Designing a minibinder against a Beijerinckiaceae cytochrome c

A leucine on a loop of this Beijerinckiaceae cytochrome c touches side chains from several parts of our starting design, a 93-residue minibinder. The rest of the site is also made of loops, including a proline-rich tail that ends in two lysines. All structures and outcomes here are computed, and none has been checked by experiment.

The target sequence: MGGLRTGFWRRPLWLALMALVAAVSPARSTPSGDVARGTYLARITGCIGCHTPRTRDGVLEARLLSGGDHPIAGNLGRFFPPNITPDQATGLGAWTAADIGRAIKTGQTPDGRILSSAMPWRTQFSGLTDSDALAVAAYLKSLPPISNRVPPPLPPEKK

The starting binder: DDFDDDDFDFEDLDDEEREKYFRLLLALRDTGDGADMSDEDFRRAMRYFLFLVKEYGHEDEPQVVAFKRKVLGATIAEARRELAKVLRYYLPQ

The two are predicted to dock like this:
Amino acid sequence: MGGLRTGFWRRPLWLALMALVAAVSPARSTPSGDVARGTYLARITGCIGCHTPRTRDGVLEARLLSGGDHPIAGNLGRFFPPNITPDQATGLGAWTAADIGRAIKTGQTPDGRILSSAMPWRTQFSGLTDSDALAVAAYLKSLPPISNRVPPPLPPEKK
Amino acid sequence: DDFDDDDFDFEDLDDEEREKYFRLLLALRDTGDGADMSDEDFRRAMRYFLFLVKEYGHEDEPQVVAFKRKVLGATIAEARRELAKVLRYYLPQ
Repeated sequence: MGGLRTGFWRRPLWLALMALVAAVSPARSTPSGDVARGTYLARITGCIGCHTPRTRDGVLEARLLSGGDHPIAGNLGRFFPPNITPDQATGLGAWTAADIGRAIKTGQTPDGRILSSAMPWRTQFSGLTDSDALAVAAYLKSLPPISNRVPPPLPPEKK
Repeated sequence: DDFDDDDFDFEDLDDEEREKYFRLLLALRDTGDGADMSDEDFRRAMRYFLFLVKEYGHEDEPQVVAFKRKVLGATIAEARRELAKVLRYYLPQ
């Protein structure tokens, strides 16, 4: 970069290049398409029913997918379905779409853990195609973030 | 092993007590060794785990049989690590 005089004459060129790059850098082209597919899949596979707080009248829409308040039985415990909104601290905000898809299909989380059998990845979600798992991930990442930390697991139901 | 049922009746625990012992198991799973858990609390947690696997039909599974063999004659530190390992199988996150 030259002195102030050459920097002045070159400013319009740089602005034009930045404007051209901005104009060529499209907004995410089909997020609504993937989100629509993901929304449908999340509904029919049960994400909303498990991961949303419920009242006696149904799911609490204001808290959609912010973590379930009814624990689900696993092998040796009952587990609260976690917050799967894109909240950074309490949800999936730090996860990529690929991380979410892998966790849904295989139970493997990006921090090296295996999801409980209470999330039926082995028997149900492993049947999703890769593209459908990514569509679900796109839907989840499109949600408004909701801060909520679900309770820790409970002992198994007393026999 | 033979005393895991005799010293304490886990069937009569109320919900608060069951949650207390279950939180000890979660702490072992999460820390790998129980961190600041006392040896007394660890022994109660291990007996509670043995009660649970018996009550819920896991007692004869290979990972439980292997766990019982490994902790026989083990130090408390070794037993803590072995329990944390088998808990990651039964109580995954």

That leucine is the target's L76. The binder's first two helices lie against it and the tail, P153 to K159, while the binder's last residues reach the target's R113 to S116. Each variant is made from the running best and compared with it.

Take D14S with H58Q: is this a better binder, a worse one, or equivalent? Worse, by prediction. Both are loop positions, and 14 has no steady target contact with either side chain. H58 rests against the target's L76, whereas glutamine only grazes N75 and L76. That looser fit may be the cost, though the pair does not isolate it. The starting design stays.

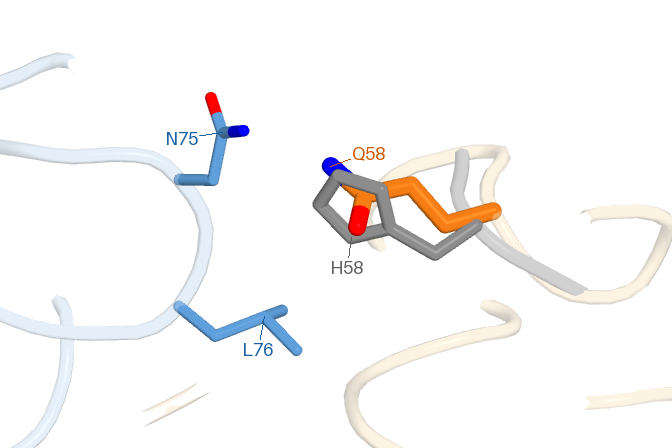
H58Q beside target N75 and L76, with the old binder laid onto the new pose, the old side chain gray, the new one orange and target residues blue. These views use one predicted model apiece and draw its polar contacts as dashes; the text follows the consensus of the predictions, so the two can differ.

Do E19T and F22L, both in helix 1, weaken binding? Yes, the predicted loss is large, and no convincing pose remains. E19 lay against the target's L154 and P155, while F22 spanned L76, G77 and P153 to P156. Shorter side chains probably cannot cover that surface, but either mutation could be responsible.

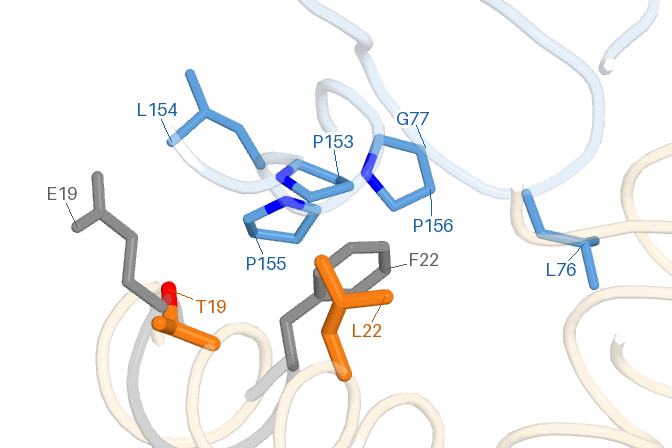
F22L and E19T with target L76, G77 and P153 to P156.

Would you expect E55L, in helix 2, to destabilise the complex? Yes, the model suggests it does. E55 hydrogen-bonds through its backbone to the target's K159, while leucine simply leans on that lysine. The binder's F49 picks up L76 as H58 loses it. Removing a negative charge beside a lysine-rich tail may also hurt.

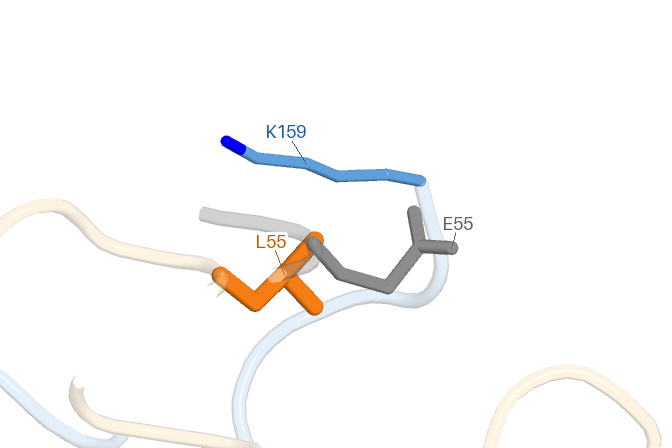
E55L next to target K159.

Is L26K better, worse or equivalent? Far worse in the prediction, with no reliable pose. L26, in helix 1, sits against the target's P153. A proline ring offers a nonpolar surface, which plausibly suits leucine much better than a charged lysine.

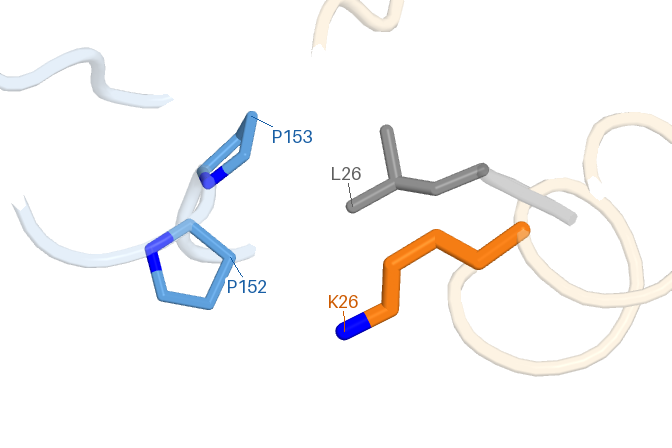
L26K with target P152 and P153.

Do V53A and P92S weaken binding? No, they are predicted to strengthen it. Position 53, in helix 2, only brushes the target's L76 before and after. In the final loop, P92 lay on the target's L115 and S116, while serine lies against R113 and forms a backbone-to-backbone hydrogen bond with S116.

Proline has no backbone NH and restricts the chain, so serine may let this end settle differently, although V53A could contribute too. The binder's F49 now reaches L76, H58 reaches N75 and Q93 reaches F79. Both mutations enter the running best.

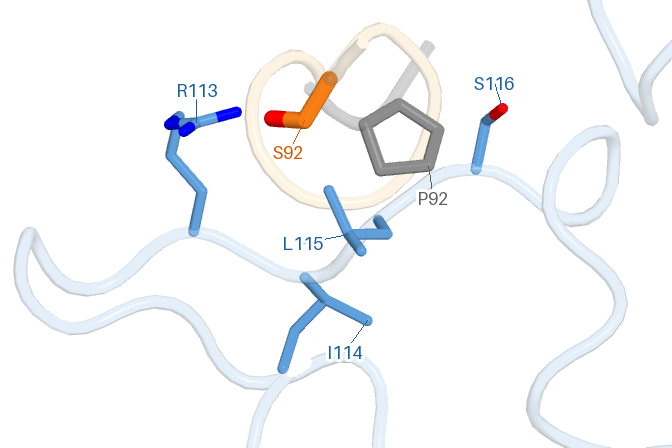
P92S alongside target R113 to S116.

Would you expect F49Y with Q93M to destabilise the complex? Yes, and the computed effect is large. Position 49, in helix 2, keeps its contact with the target's L76. Q93, the binder's last residue, had been touching F79, F80 and P153 and hydrogen-bonding to the backbone of F80 and P151.

Methionine cannot make those side-chain bonds and shifts toward P81, P82, A118 and M119. The binder's H58 also loses a hydrogen bond to the N75 backbone. Lost polar anchoring is a likely cause, but the new hydroxyl at 49 may share the blame.

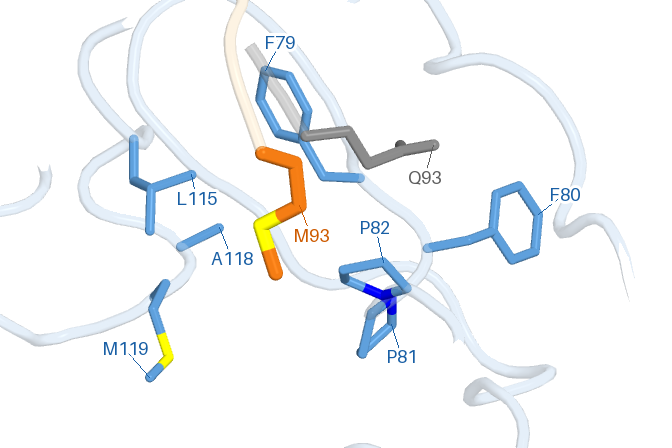
Q93M among target F79 to P82, A118 and M119.

How does F22I compare: better, worse or equivalent? It is predicted to be far worse. In the running best, F22 covers the target's P153, L154 and P155, and isoleucine reaches only P155. The binder's Q93 also loses F80, and new contacts at R18 and R88 do not compensate. A broad aromatic face seems to suit these prolines better than a short, branched side chain.

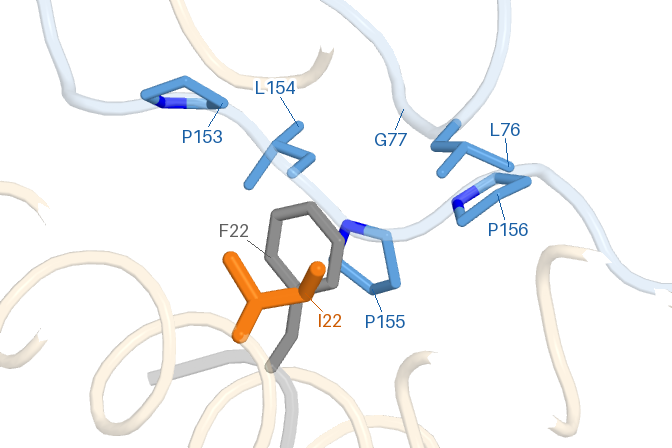
F22I with target L76, G77 and P153 to P156.

Does D14S alone weaken binding? No, predicted binding looks unaffected. Neither aspartate nor serine keeps a steady hold on the target from this loop, so there is little to gain or lose. The running best keeps D14.

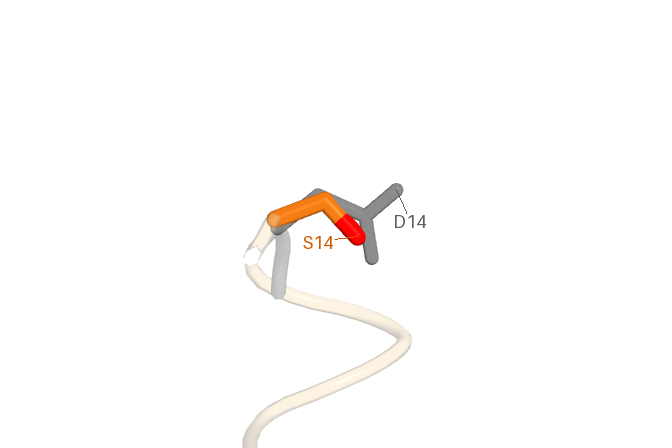
D14S, with no target residue close enough to be drawn.

Would you expect F22M with E55V to destabilise the complex? Yes, the modelled complex is less stable. Methionine keeps the target's L154 and P155 but misses P153. Valine keeps the backbone hydrogen bond to K159 but no longer rests against it. The binder's Q93 again leaves F80, and scattered new contacts along the tail do not make up the difference. Either mutation could account for the decline.

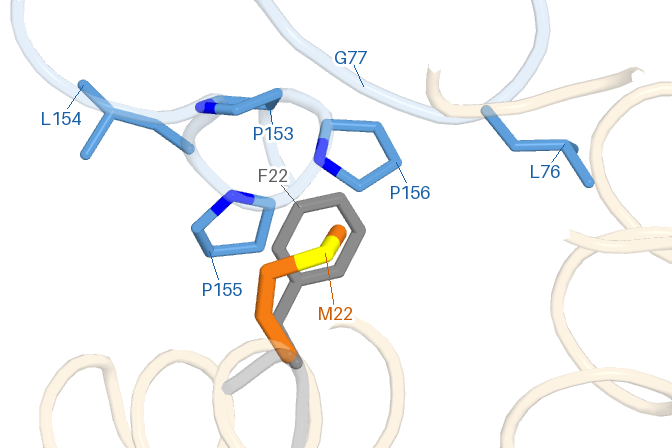
F22M with target L76, G77 and P153 to P156.

Is E11Q with Q93W better, worse or equivalent? The prediction is worse. Loop position 11 hardly meets the target's K158 either way. Tryptophan spreads over F79 to P82, A118 and M119 and still bonds to the F80 backbone, but gives up P153 and the bond to P151. Glutamine's link to the tail may matter more than extra bulk, though E11Q is not ruled out.

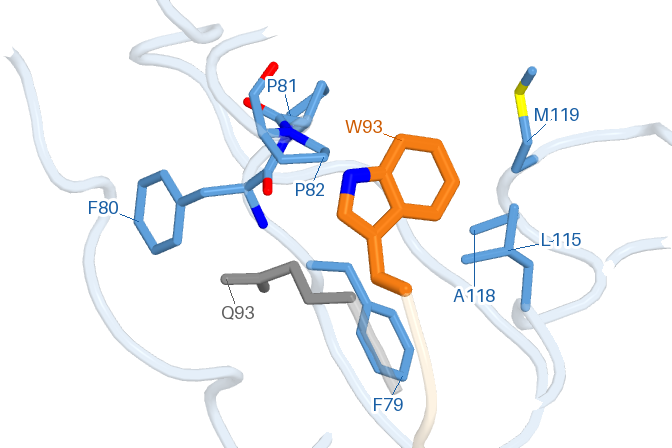
Q93W among target F79 to P82, A118 and M119.

Do F49N and L52Y, both in helix 2, weaken binding? Yes, severely in the model, which finds no dependable pose. F49 touched the target's L76 and L52 touched P156. Asparagine is a small, polar partner for leucine, and tyrosine may crowd the proline, but their effects cannot be separated here.

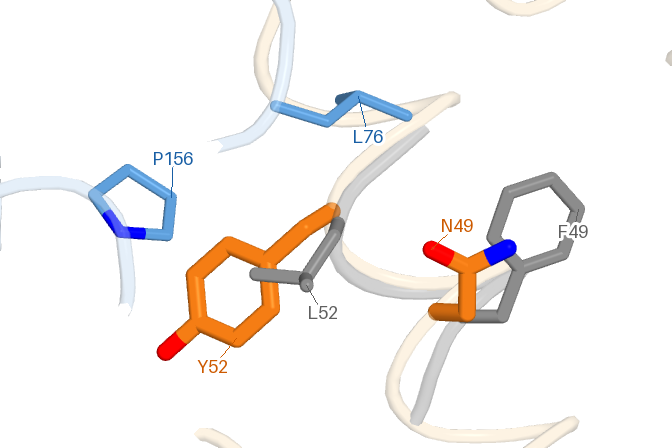
L52Y and F49N near target P156 and L76, with the variant laid onto the earlier design's pose.

Would you expect H58Q alone to destabilise the complex? No, it is predicted to stabilise it. Glutamine sits against the target's N75 and L76, as histidine did, but without histidine's hydrogen bond to the N75 backbone, so the contacts do not explain the gain.

This mutation fared worse alongside D14S, before V53A and P92S were present. Since D14S alone made little difference, the value of H58Q probably depends on its surroundings. It joins the running best.

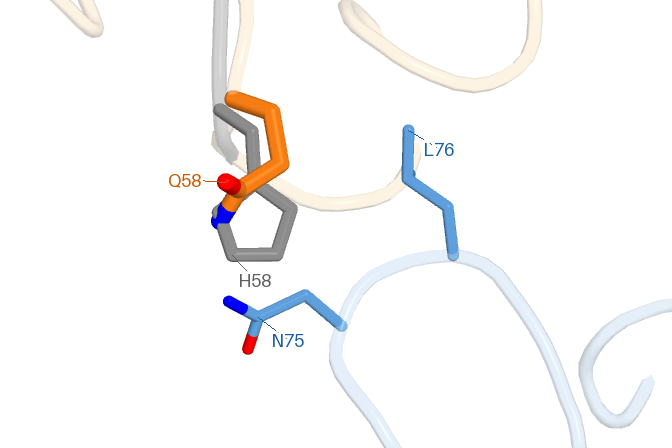
H58Q beside target N75 and L76.

Is Y89F, in helix 4, better, worse or equivalent? About equivalent, by prediction. Tyrosine lies against the target's I114, and phenylalanine only skims it. Neither the hydroxyl nor that snugger contact appears to matter much. The running best keeps Y89.

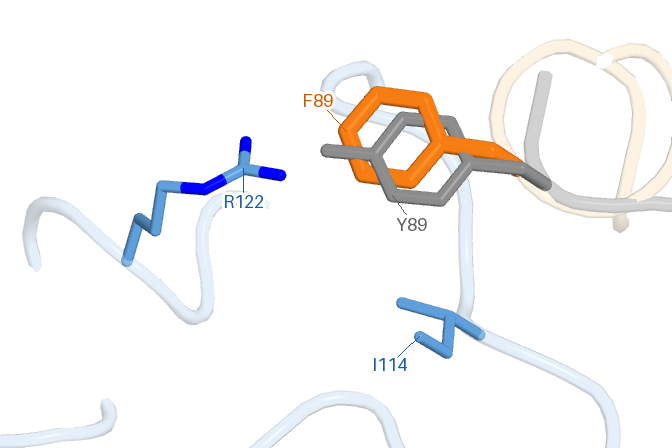
Y89F with target I114 and R122.

Do R18K and E55D weaken binding? Yes, predicted binding falls, though both keep their charge. R18, in helix 1, rests on the target's K158 despite their like charges, while lysine keeps the repulsion and loses the packing. Aspartate retains the backbone bond to K159, and the binder's L91 gains F79. The lost packing is a plausible cause, but the shorter acid may count too.

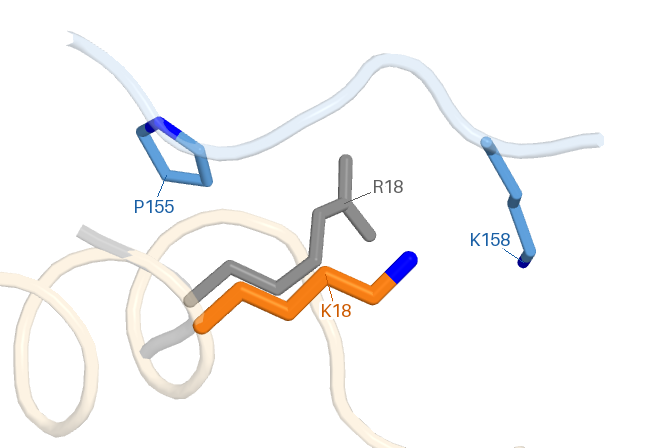
R18K near target P155 and K158.

Would you expect E19M with Y90V to destabilise the complex? Yes, the computed complex is weaker. Methionine adds the target's L154 to the existing P155 contact. In helix 4, Y90 covers N75 and L76, while valine reaches only L76. The binder's Q58 and S92 gain hydrogen bonds, but Q93 loses F80. The missing ring may outweigh the gains, although neither mutation is isolated.

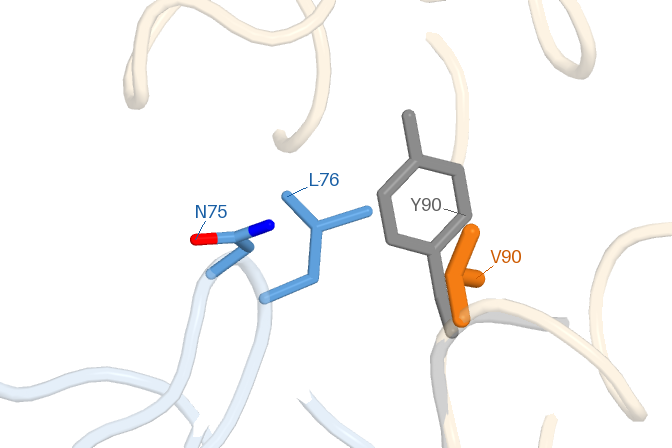
Y90V beside target N75 and L76.

Where does L91V land: better, worse or equivalent? Far worse, the model predicts. L91, in the final loop, presses on the target's L76, whereas valine merely grazes L76, F79 and P153. The binder's Y90 loses N75 and Q93 loses F80, though R88 gains a backbone bond to I114. Leucine's reach and shape seem to hold this whole end in place.

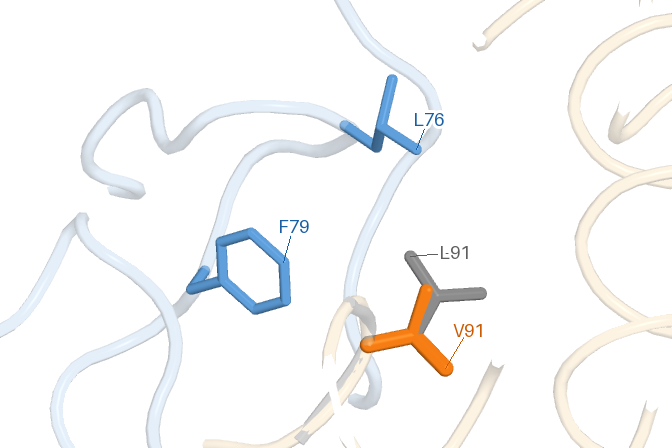
L91V with target L76 and F79.

Does F49L weaken binding? Yes, it is predicted to. Phenylalanine sits against the target's L76, which leucine scarcely reaches. The binder's L13 gains a backbone bond to K158, but Q93 slips off F80. Being nonpolar is apparently not enough at 49, where the ring's size probably matters.

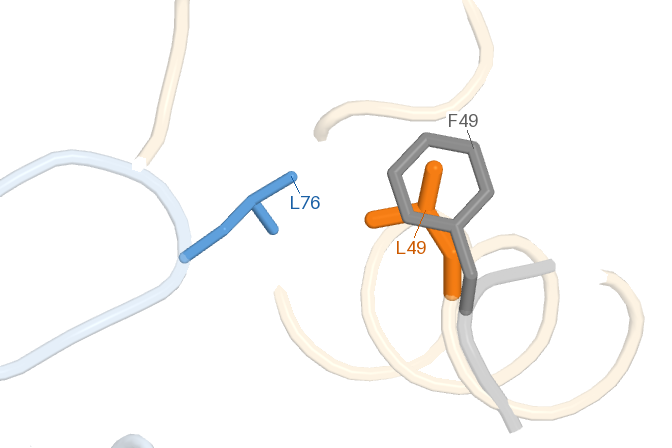
F49L facing target L76.

Would you expect Y90I with L91Y to destabilise the complex? Yes, the predicted drop is large. Isoleucine keeps the target's L76 but loses N75. Tyrosine touches L76 and F79 and bonds to the L76 backbone, yet the binder's E19, Q58 and Q93 lose P155, N75 and F80 respectively. The pair appears to shift the wider fit, and neither mutation can be singled out.

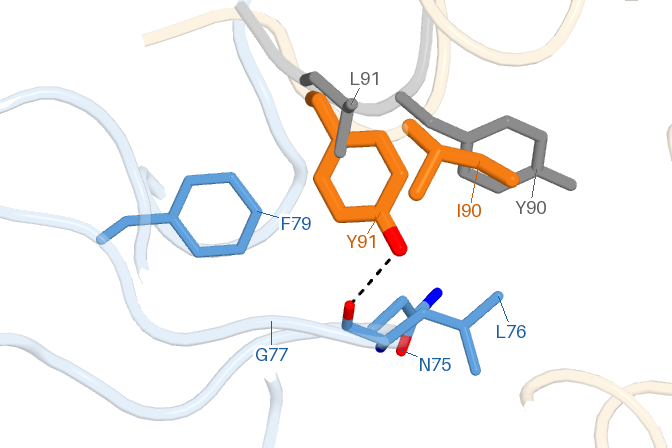
L91Y and Y90I with target N75, L76, G77 and F79.

The best design overall carries V53A, H58Q and P92S. It has a confidently modelled interface and is predicted to bind far better than the start.

Its sequence: DDFDDDDFDFEDLDDEEREKYFRLLLALRDTGDGADMSDEDFRRAMRYFLFLAKEYGQEDEPQVVAFKRKVLGATIAEARRELAKVLRYYLSQ

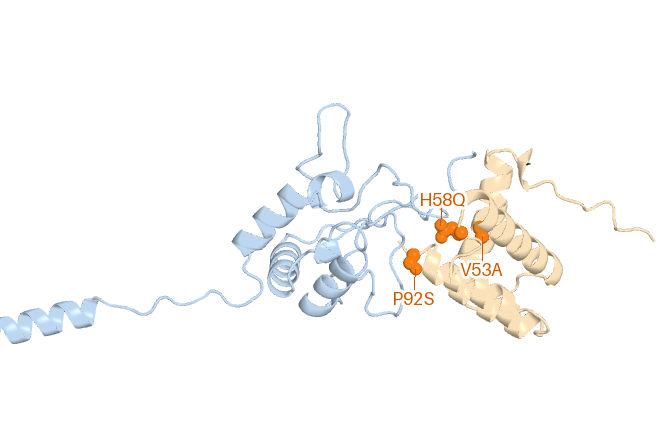
The whole final complex, with the target pale blue, the binder pale orange and the side chains changed from the start as orange spheres.

The predictions favor a binder that closely surrounds the target's L76. Phenylalanine at binder position 49 and leucine at 91 each beat a smaller substitute. Tyrosines at 56 and 90 complete the cluster, though 56 is never varied and 90 only in pairs. Glutamine at 58 is favored once A53 and S92 are present.

Along the target's tail, the predictions favor nonpolar cover for the prolines, from the binder's aromatic F22 and leucines at 26 and, less certainly, 52. Glutamate is preferred at 55, beside the target's K159. At the binder's end, the favored arrangement has S92 pairing its backbone with S116 and Q93 bonding to the backbone of F80 and P151.

Binder positions 14 and 89 tolerate the swaps tried. The changes to avoid, by these predictions, are smaller side chains at 22, 49 and 91, a lysine at 26 and, more tentatively, a bulky nonpolar residue in place of Q93.